The binder covers a largely helical face of a Streptomyces protein from the nuclear transport factor 2 family, where hydrophobic side chains lie among charged ones and loops line the edges. The binder is a nanobody, numbered sequentially along its chain. All structures and binding outcomes here come from computation, not experiment.

Target: MHRDRRAALDTVADAFGRAWTDGAWDAYFALYADDFVFEFPSPPLTGRWTGREAVEHRDRWRAMFEAGRLTTTGEDLRLYDGSWVVTCNHGEGVLRGKPYKGLLTSVFHRIDERGRIVEYREFLGGLTKPV

Starting nanobody: QVQLVESGGGLVRPGGSLRLSCAASGSLEDFDIMGWYRQAPGKQRELVARIVINGVTKYADSVKGRFTISRDNAKNAVYLQMNSLKPEDTAVYYCNAFDFFEGFKDYWGQGTQVTVSS

Co-folded model of the target and the binder:
Amino acid sequence: MHRDRRAALDTVADAFGRAWTDGAWDAYFALYADDFVFEFPSPPLTGRWTGREAVEHRDRWRAMFEAGRLTTTGEDLRLYDGSWVVTCNHGEGVLRGKPYKGLLTSVFHRIDERGRIVEYREFLGGLTKPV
Amino acid sequence: QVQLVESGGGLVRPGGSLRLSCAASGSLEDFDIMGWYRQAPGKQRELVARIVINGVTKYADSVKGRFTISRDNAKNAVYLQMNSLKPEDTAVYYCNAFDFFEGFKDYWGQGTQVTVSS
Repeated sequence: MHRDRRAALDTVADAFGRAWTDGAWDAYFALYADDFVFEFPSPPLTGRWTGREAVEHRDRWRAMFEAGRLTTTGEDLRLYDGSWVVTCNHGEGVLRGKPYKGLLTSVFHRIDERGRIVEYREFLGGLTKPV
Repeated sequence: QVQLVESGGGLVRPGGSLRLSCAASGSLEDFDIMGWYRQAPGKQRELVARIVINGVTKYADSVKGRFTISRDNAKNAVYLQMNSLKPEDTAVYYCNAFDFFEGFKDYWGQGTQVTVSS
């Protein structure tokens, strides 16, 4: 299992990328365990949810991409530590009808021994100052 | 602060229809996602339908094909057309506005009763 951990982390990070590039959200969500933490620990988005609330807020988050209100256009960096993969990403967003450019995110995915996502943690920069 | 006021609830026979309306006292341009939730006695509040500012919708499986959500941003209003009503649709229906970018902030109306009964 440990030799496959890197491959499982890459599968997660790649599916995450395909969700926002190709709209492949169902394939990405299928990688989640039944119970997971969905968390944005710092402003401008702040929250931590488990159970039914995590599923609801993950759907709301997906809806923002489907509406074109968030756009990620590239992954700049991928780091690994144990059961975590961290991607640093760039893109654009729309807040209250005004576009943002240079949106930077740091996204942490943690997997269990089966390779299922048990934690999503995201830090967003720049969303409070529209262009 | 945004105030949400629901209307259009009432008593209806099975198979009937109702149209719920939700009026906002402030601008809805700050809310990318709006929706309708319902709560029957002794149950948790559940999502019925939600609509994003660009018109993309999602429905609970139990109401698909029977209910239609829509929004009118110019009138600061959201609607729920409920057709083919069943006794299990009986609940208090709540309008919700959700501000994703202000820390996942929910705004709730006070609710309107829908009763489906013979």

With F101N in place, the binder is predicted to underperform the starting design. Phe101, in CDR3, lies against the target's Met64, Leu70, Leu95 and Leu127. Asparagine keeps only Leu95 and adds Arg96, so a small polar group probably leaves this hydrophobic patch poorly covered.

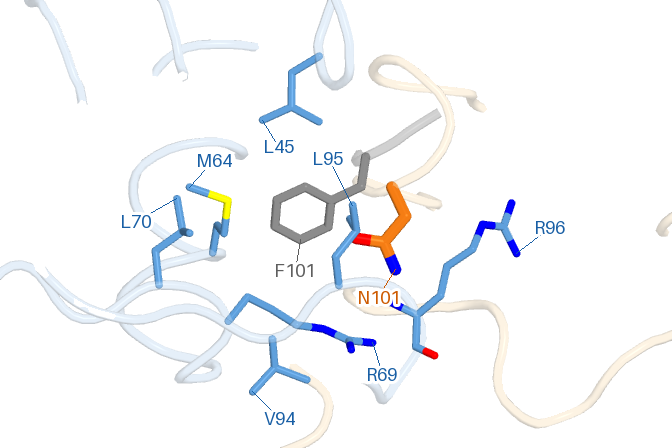
F101N beside target Met64, Leu70 and Leu95, with the old side chain gray, the new one orange and target residues blue. The close-ups each come from a single predicted structure, whose polar contacts are dashed; only those that persist from model to model count as bonds in the text.

For F104Y versus the best design so far, the predicted advantage goes to the existing design. This CDR3 ring rests on the target's Phe40, Leu45, Thr46 and Trp49. Tyrosine gains a hydrogen bond to target His57 but leaves Phe40 and Thr46, while the binder's Phe98 loses His57. The hydroxyl seems to cost more packing than it repays.

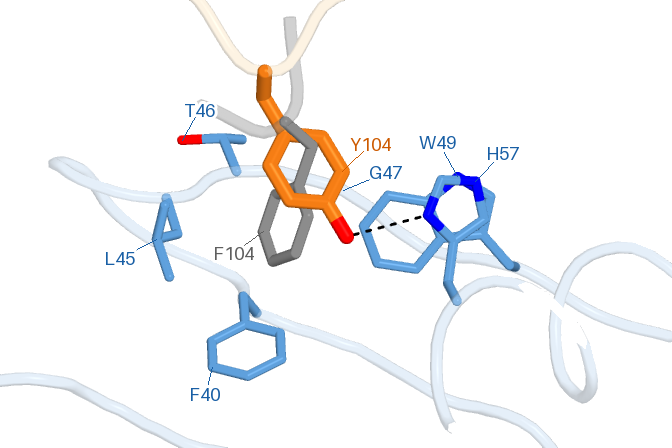
F104Y with target Phe40, Leu45, Thr46, Trp49 and His57.

Against the best design so far, I53E is predicted to leave binding about unchanged. In CDR2, packing against target Arg69 becomes a salt bridge. However, the binder's Asp32 gives up its own bridge to Arg69 for one with target Arg96, so the changes may cancel.

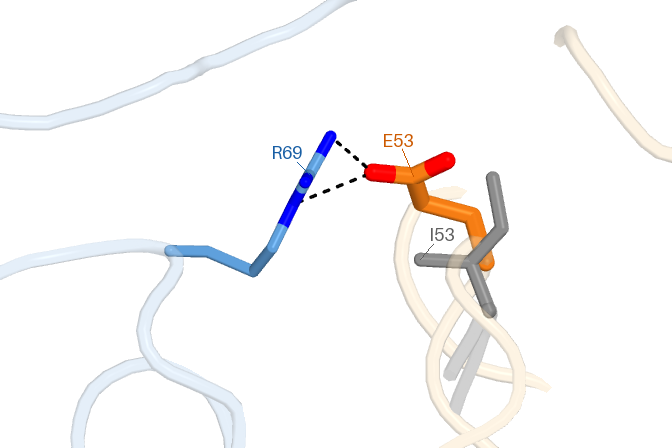
I53E next to target Arg69.

If F98V goes ahead, the best design so far is expected to remain the better binder. Phe98, in CDR3, spans the target's His57 and Arg60, whereas valine reaches only Arg60. The binder's Phe101 also slips off target Met64 and Leu70, suggesting that the ring helps position its loop.

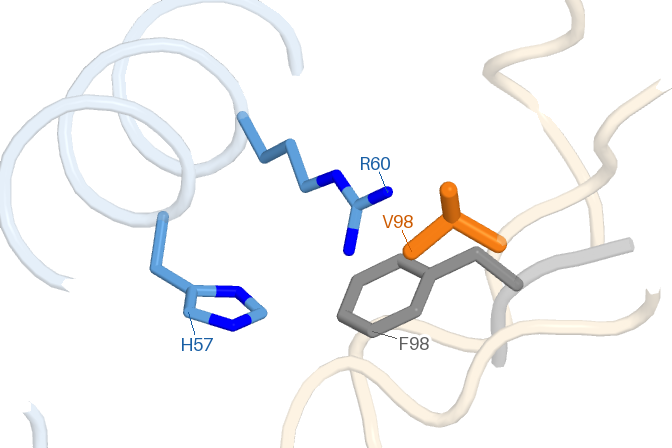
F98V with target His57 and Arg60.

With R50G in place, modelled binding roughly matches the best design so far. Glycine removes a CDR2 salt bridge to target Asp59 and offers no steady contact. That bridge appears dispensable, perhaps because the binder's Lys58 also pairs with Asp59.

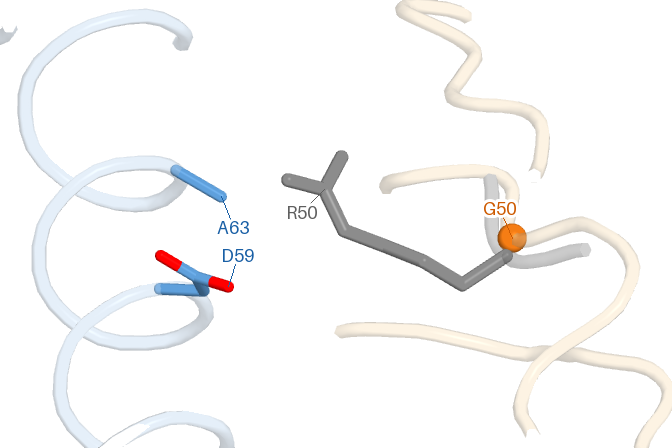
R50G near target Asp59 and Ala63.

Set E29Y against the best design so far, and the predicted advantage goes to the variant. Glu29, in CDR1, has no steady partner, but tyrosine lies against target Arg96. An aromatic face suits arginine's flat guanidinium group, which may explain the gain. E29Y is carried forward.

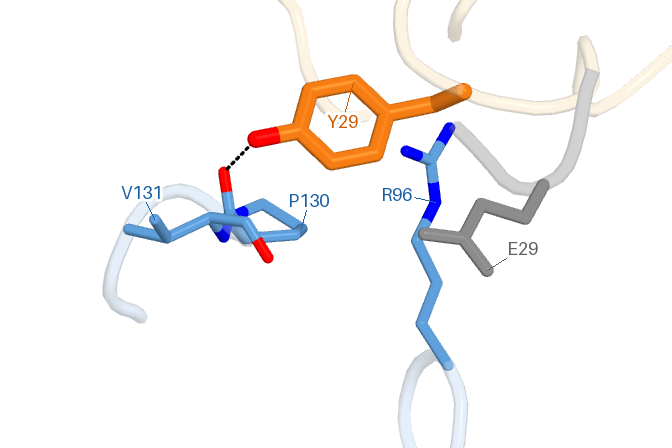
E29Y with target Arg96, Pro130 and Val131.

Compared with the best design so far, R50D is predicted to make a much poorer binder. Like glycine, aspartate loses the bridge to target Asp59 and makes no steady contact. Since glycine is tolerated, the likely problem is placing a negative charge near another.

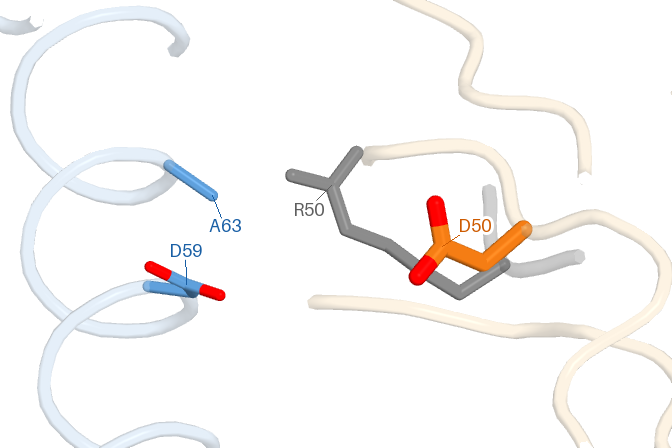
R50D near target Asp59 and Ala63.

If V56N is made, the best design so far is expected to be outperformed. This CDR2 valine has no steady contact, and asparagine only brushes target Glu66, while the binder's Val52 gains target Ala63. A polar amide may suit this charged edge, though the contacts explain little. V56N is kept alongside E29Y.

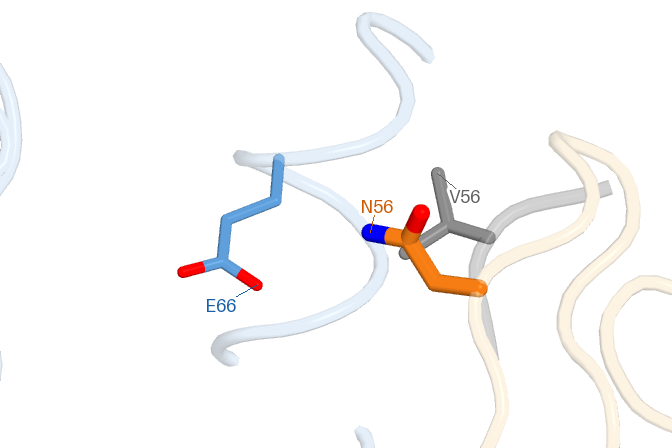
V56N beside target Glu66.

With D106M in place, the binder is predicted to fall far short of the best design so far. Asp106, in CDR3, forms a salt bridge with target Arg60. Methionine still touches that arginine but cannot balance its charge, probably the main loss. The binder's framework Tyr37 also lets go of target Glu56.

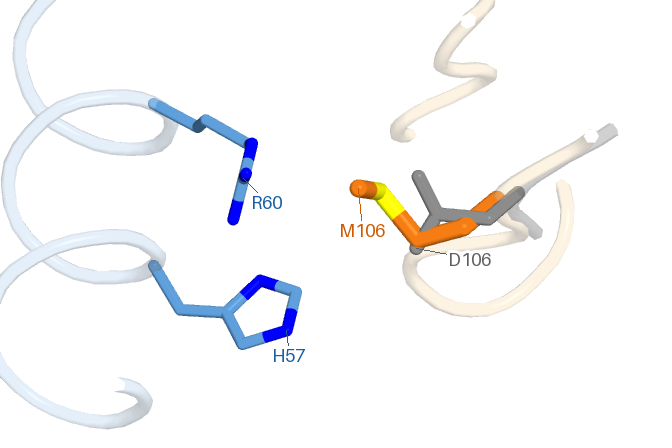
D106M with target His57 and Arg60.

Between N54K and the best design so far, predicted binding strongly favors the existing design. Both side chains at this CDR2 position rest on target Ala67, but the binder's Ile33 loses target Met64 and its Phe98 loses target His57. The long, charged lysine may shift the binder's seating.

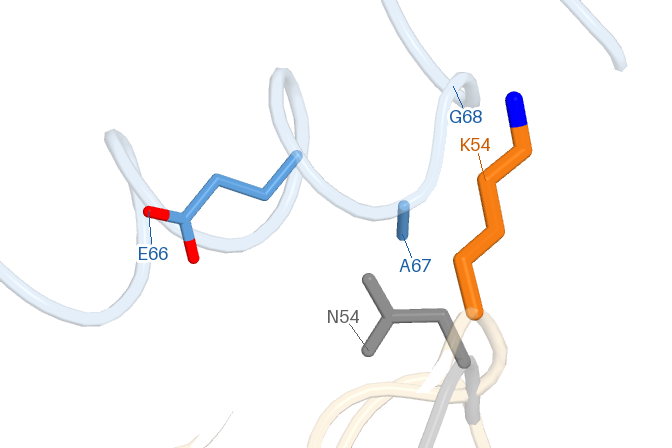
N54K with target Glu66, Ala67 and Gly68.

Against the best design so far, F98L is predicted to leave a far poorer binder. Like valine, leucine keeps target Arg60 and misses His57, and the binder's Phe104 again loses target Thr46. Hydrophobicity alone seems not to replace the ring.

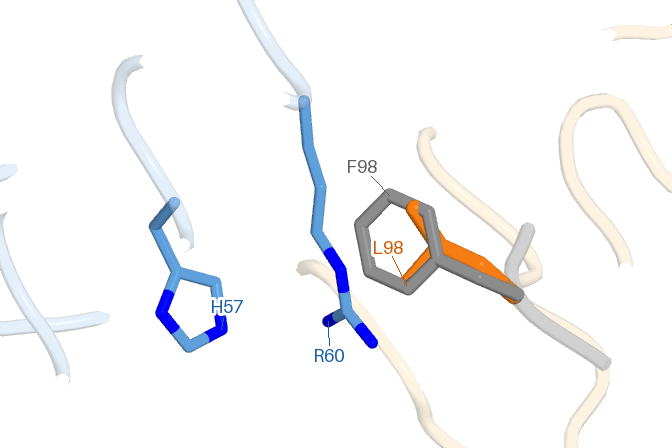
F98L with target His57 and Arg60.

If I33R goes ahead, the best design so far is expected to stay well in front. Ile33, in CDR1, sits against the target's Arg60 and Met64. The variant cannot be placed reliably, so its contacts are unknown, but a bulky positive group beside Arg60 plausibly brings crowding and repulsion.

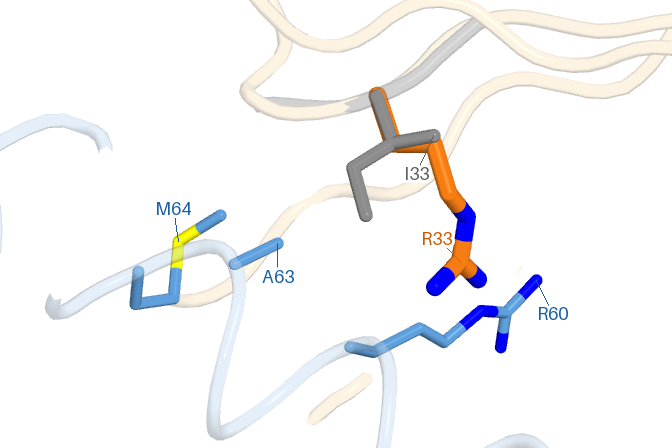
I33R, laid onto the earlier design's pose, with target Arg60, Ala63 and Met64.

With V52T in place, the modelled binder trails the best design so far. Threonine retains this CDR2 valine's contact with target Ala63 and adds Ala67, so lost contacts do not explain the result. A hydroxyl may be poorly satisfied against two methyl side chains.

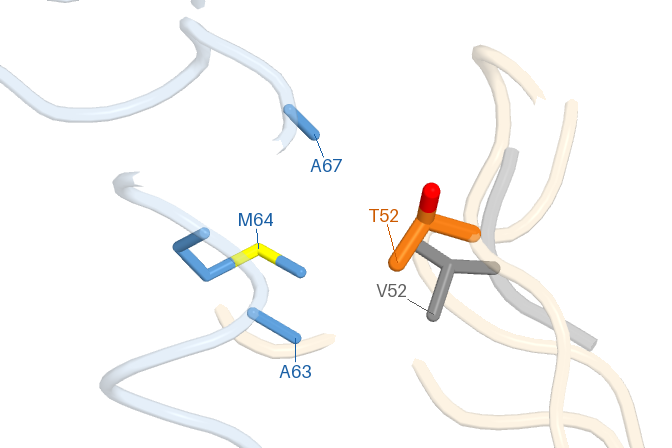
V52T with target Ala63, Met64 and Ala67.

For G103I versus the best design so far, the existing design has a large predicted advantage. Gly103, in CDR3, grazes the target's Pro44, Leu45 and Thr46. Isoleucine presses on the latter two, but the binder's Phe98 and Phe100 lose target His57 and Trp61, respectively. The loop may need glycine's small size or backbone freedom.

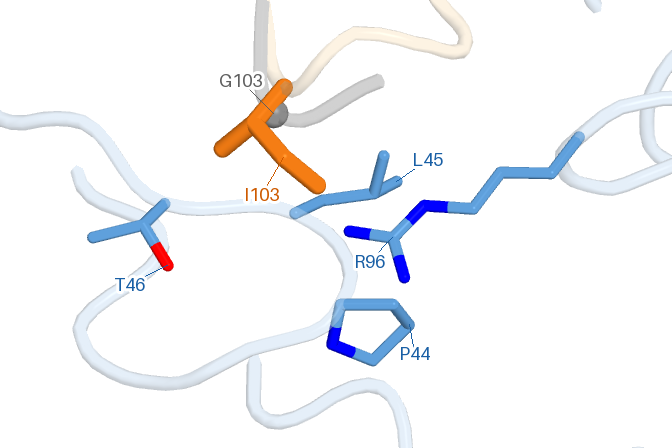
G103I with target Pro44, Leu45 and Thr46.

Relative to the best design so far, F98S is predicted to weaken binding greatly. No dependable pose emerges for this variant. Small, polar serine presumably cannot cover the target's His57 and Arg60 as the ring does.

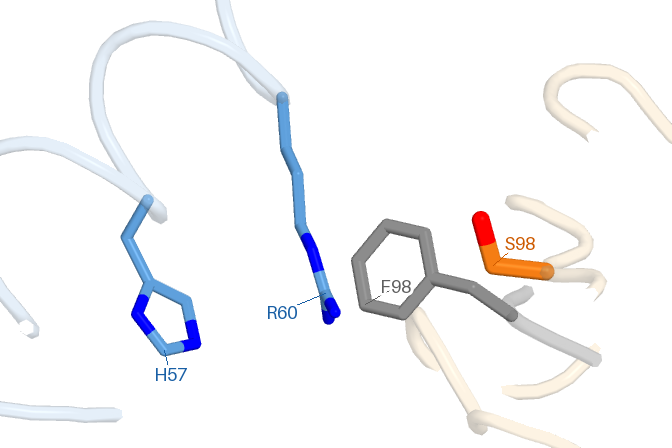
F98S with target His57 and Arg60.

If D99L is made, the best design so far is expected to be surpassed. Asp99, in CDR3, bridges to target Arg96 in the starting design but by this round has no steady partner, and leucine has none either. Contacts do not explain the gain, though shedding an unpaired charge could help. D99L joins E29Y and V56N.

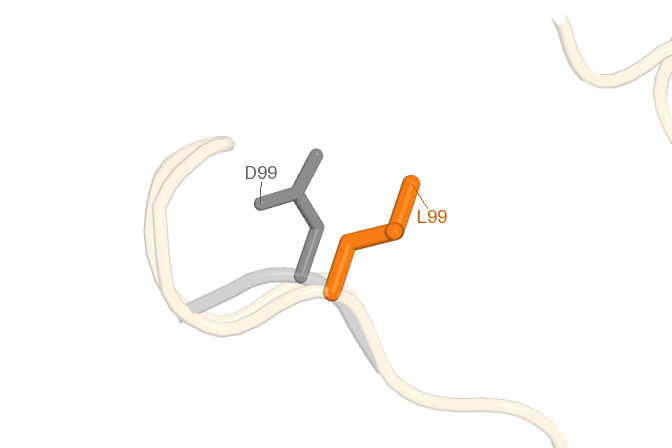
D99L, with no target residue close enough to be drawn.

With F98V in place on this updated background, the binder is again predicted to underperform the best design so far. Valine misses target His57 and scarcely reaches Arg60, while the binder's Phe100 loses target Leu45. As before, removing the ring seems to unsettle its neighbors.

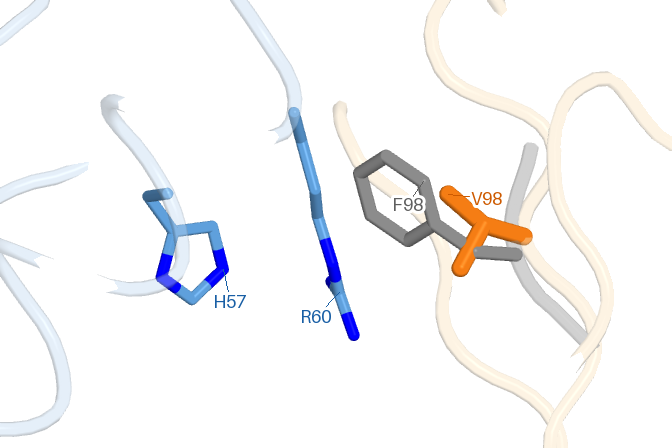
F98V in the updated design, with target His57 and Arg60.

The best design overall carries the mutations E29Y, V56N and D99L. It is predicted to bind far better than the start, with a confidently modelled interface.

Final nanobody: QVQLVESGGGLVRPGGSLRLSCAASGSLYDFDIMGWYRQAPGKQRELVARIVINGNTKYADSVKGRFTISRDNAKNAVYLQMNSLKPEDTAVYYCNAFLFFEGFKDYWGQGTQVTVSS

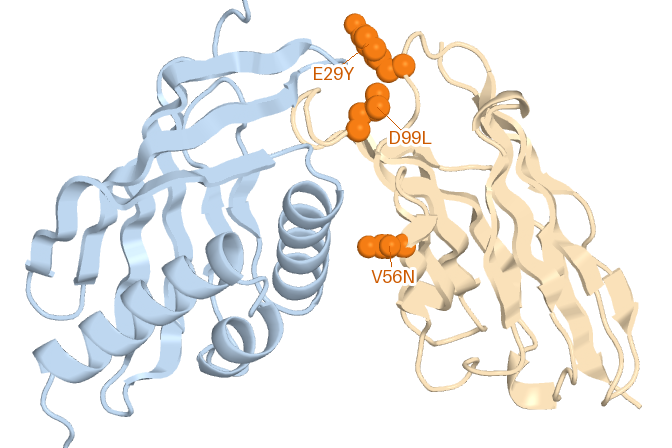
The whole final complex, with the target pale blue, the binder pale orange and the side chains that differ from the start as orange spheres.

For this target, the predictions favor a hydrophobic CDR3: Phe98 over the target's His57 and Arg60, Phe101 on its Met64, Leu70 and Leu95, and Phe104 on its Phe40, Leu45 and Trp49. The binder's Phe100, never varied, covers target Trp61 and Met64. The models also favor Asp106 opposite the target's Arg60, nonpolar Ile33 and Val52 against its helix, compact Asn54 by its Ala67, and glycine at binder position 103.

At the margins, predicted gains come from Tyr29 against the target's Arg96, Asn56 near its Glu66, and leucine at binder position 99. Binder positions 50 and 53 tolerate glycine and glutamate, respectively. The predictions argue against replacing the tested phenylalanines, uncharging position 106, adding bulk at 103 or a hydroxyl at 52, and placing an acid at 50 or a long basic side chain at 33 or 54.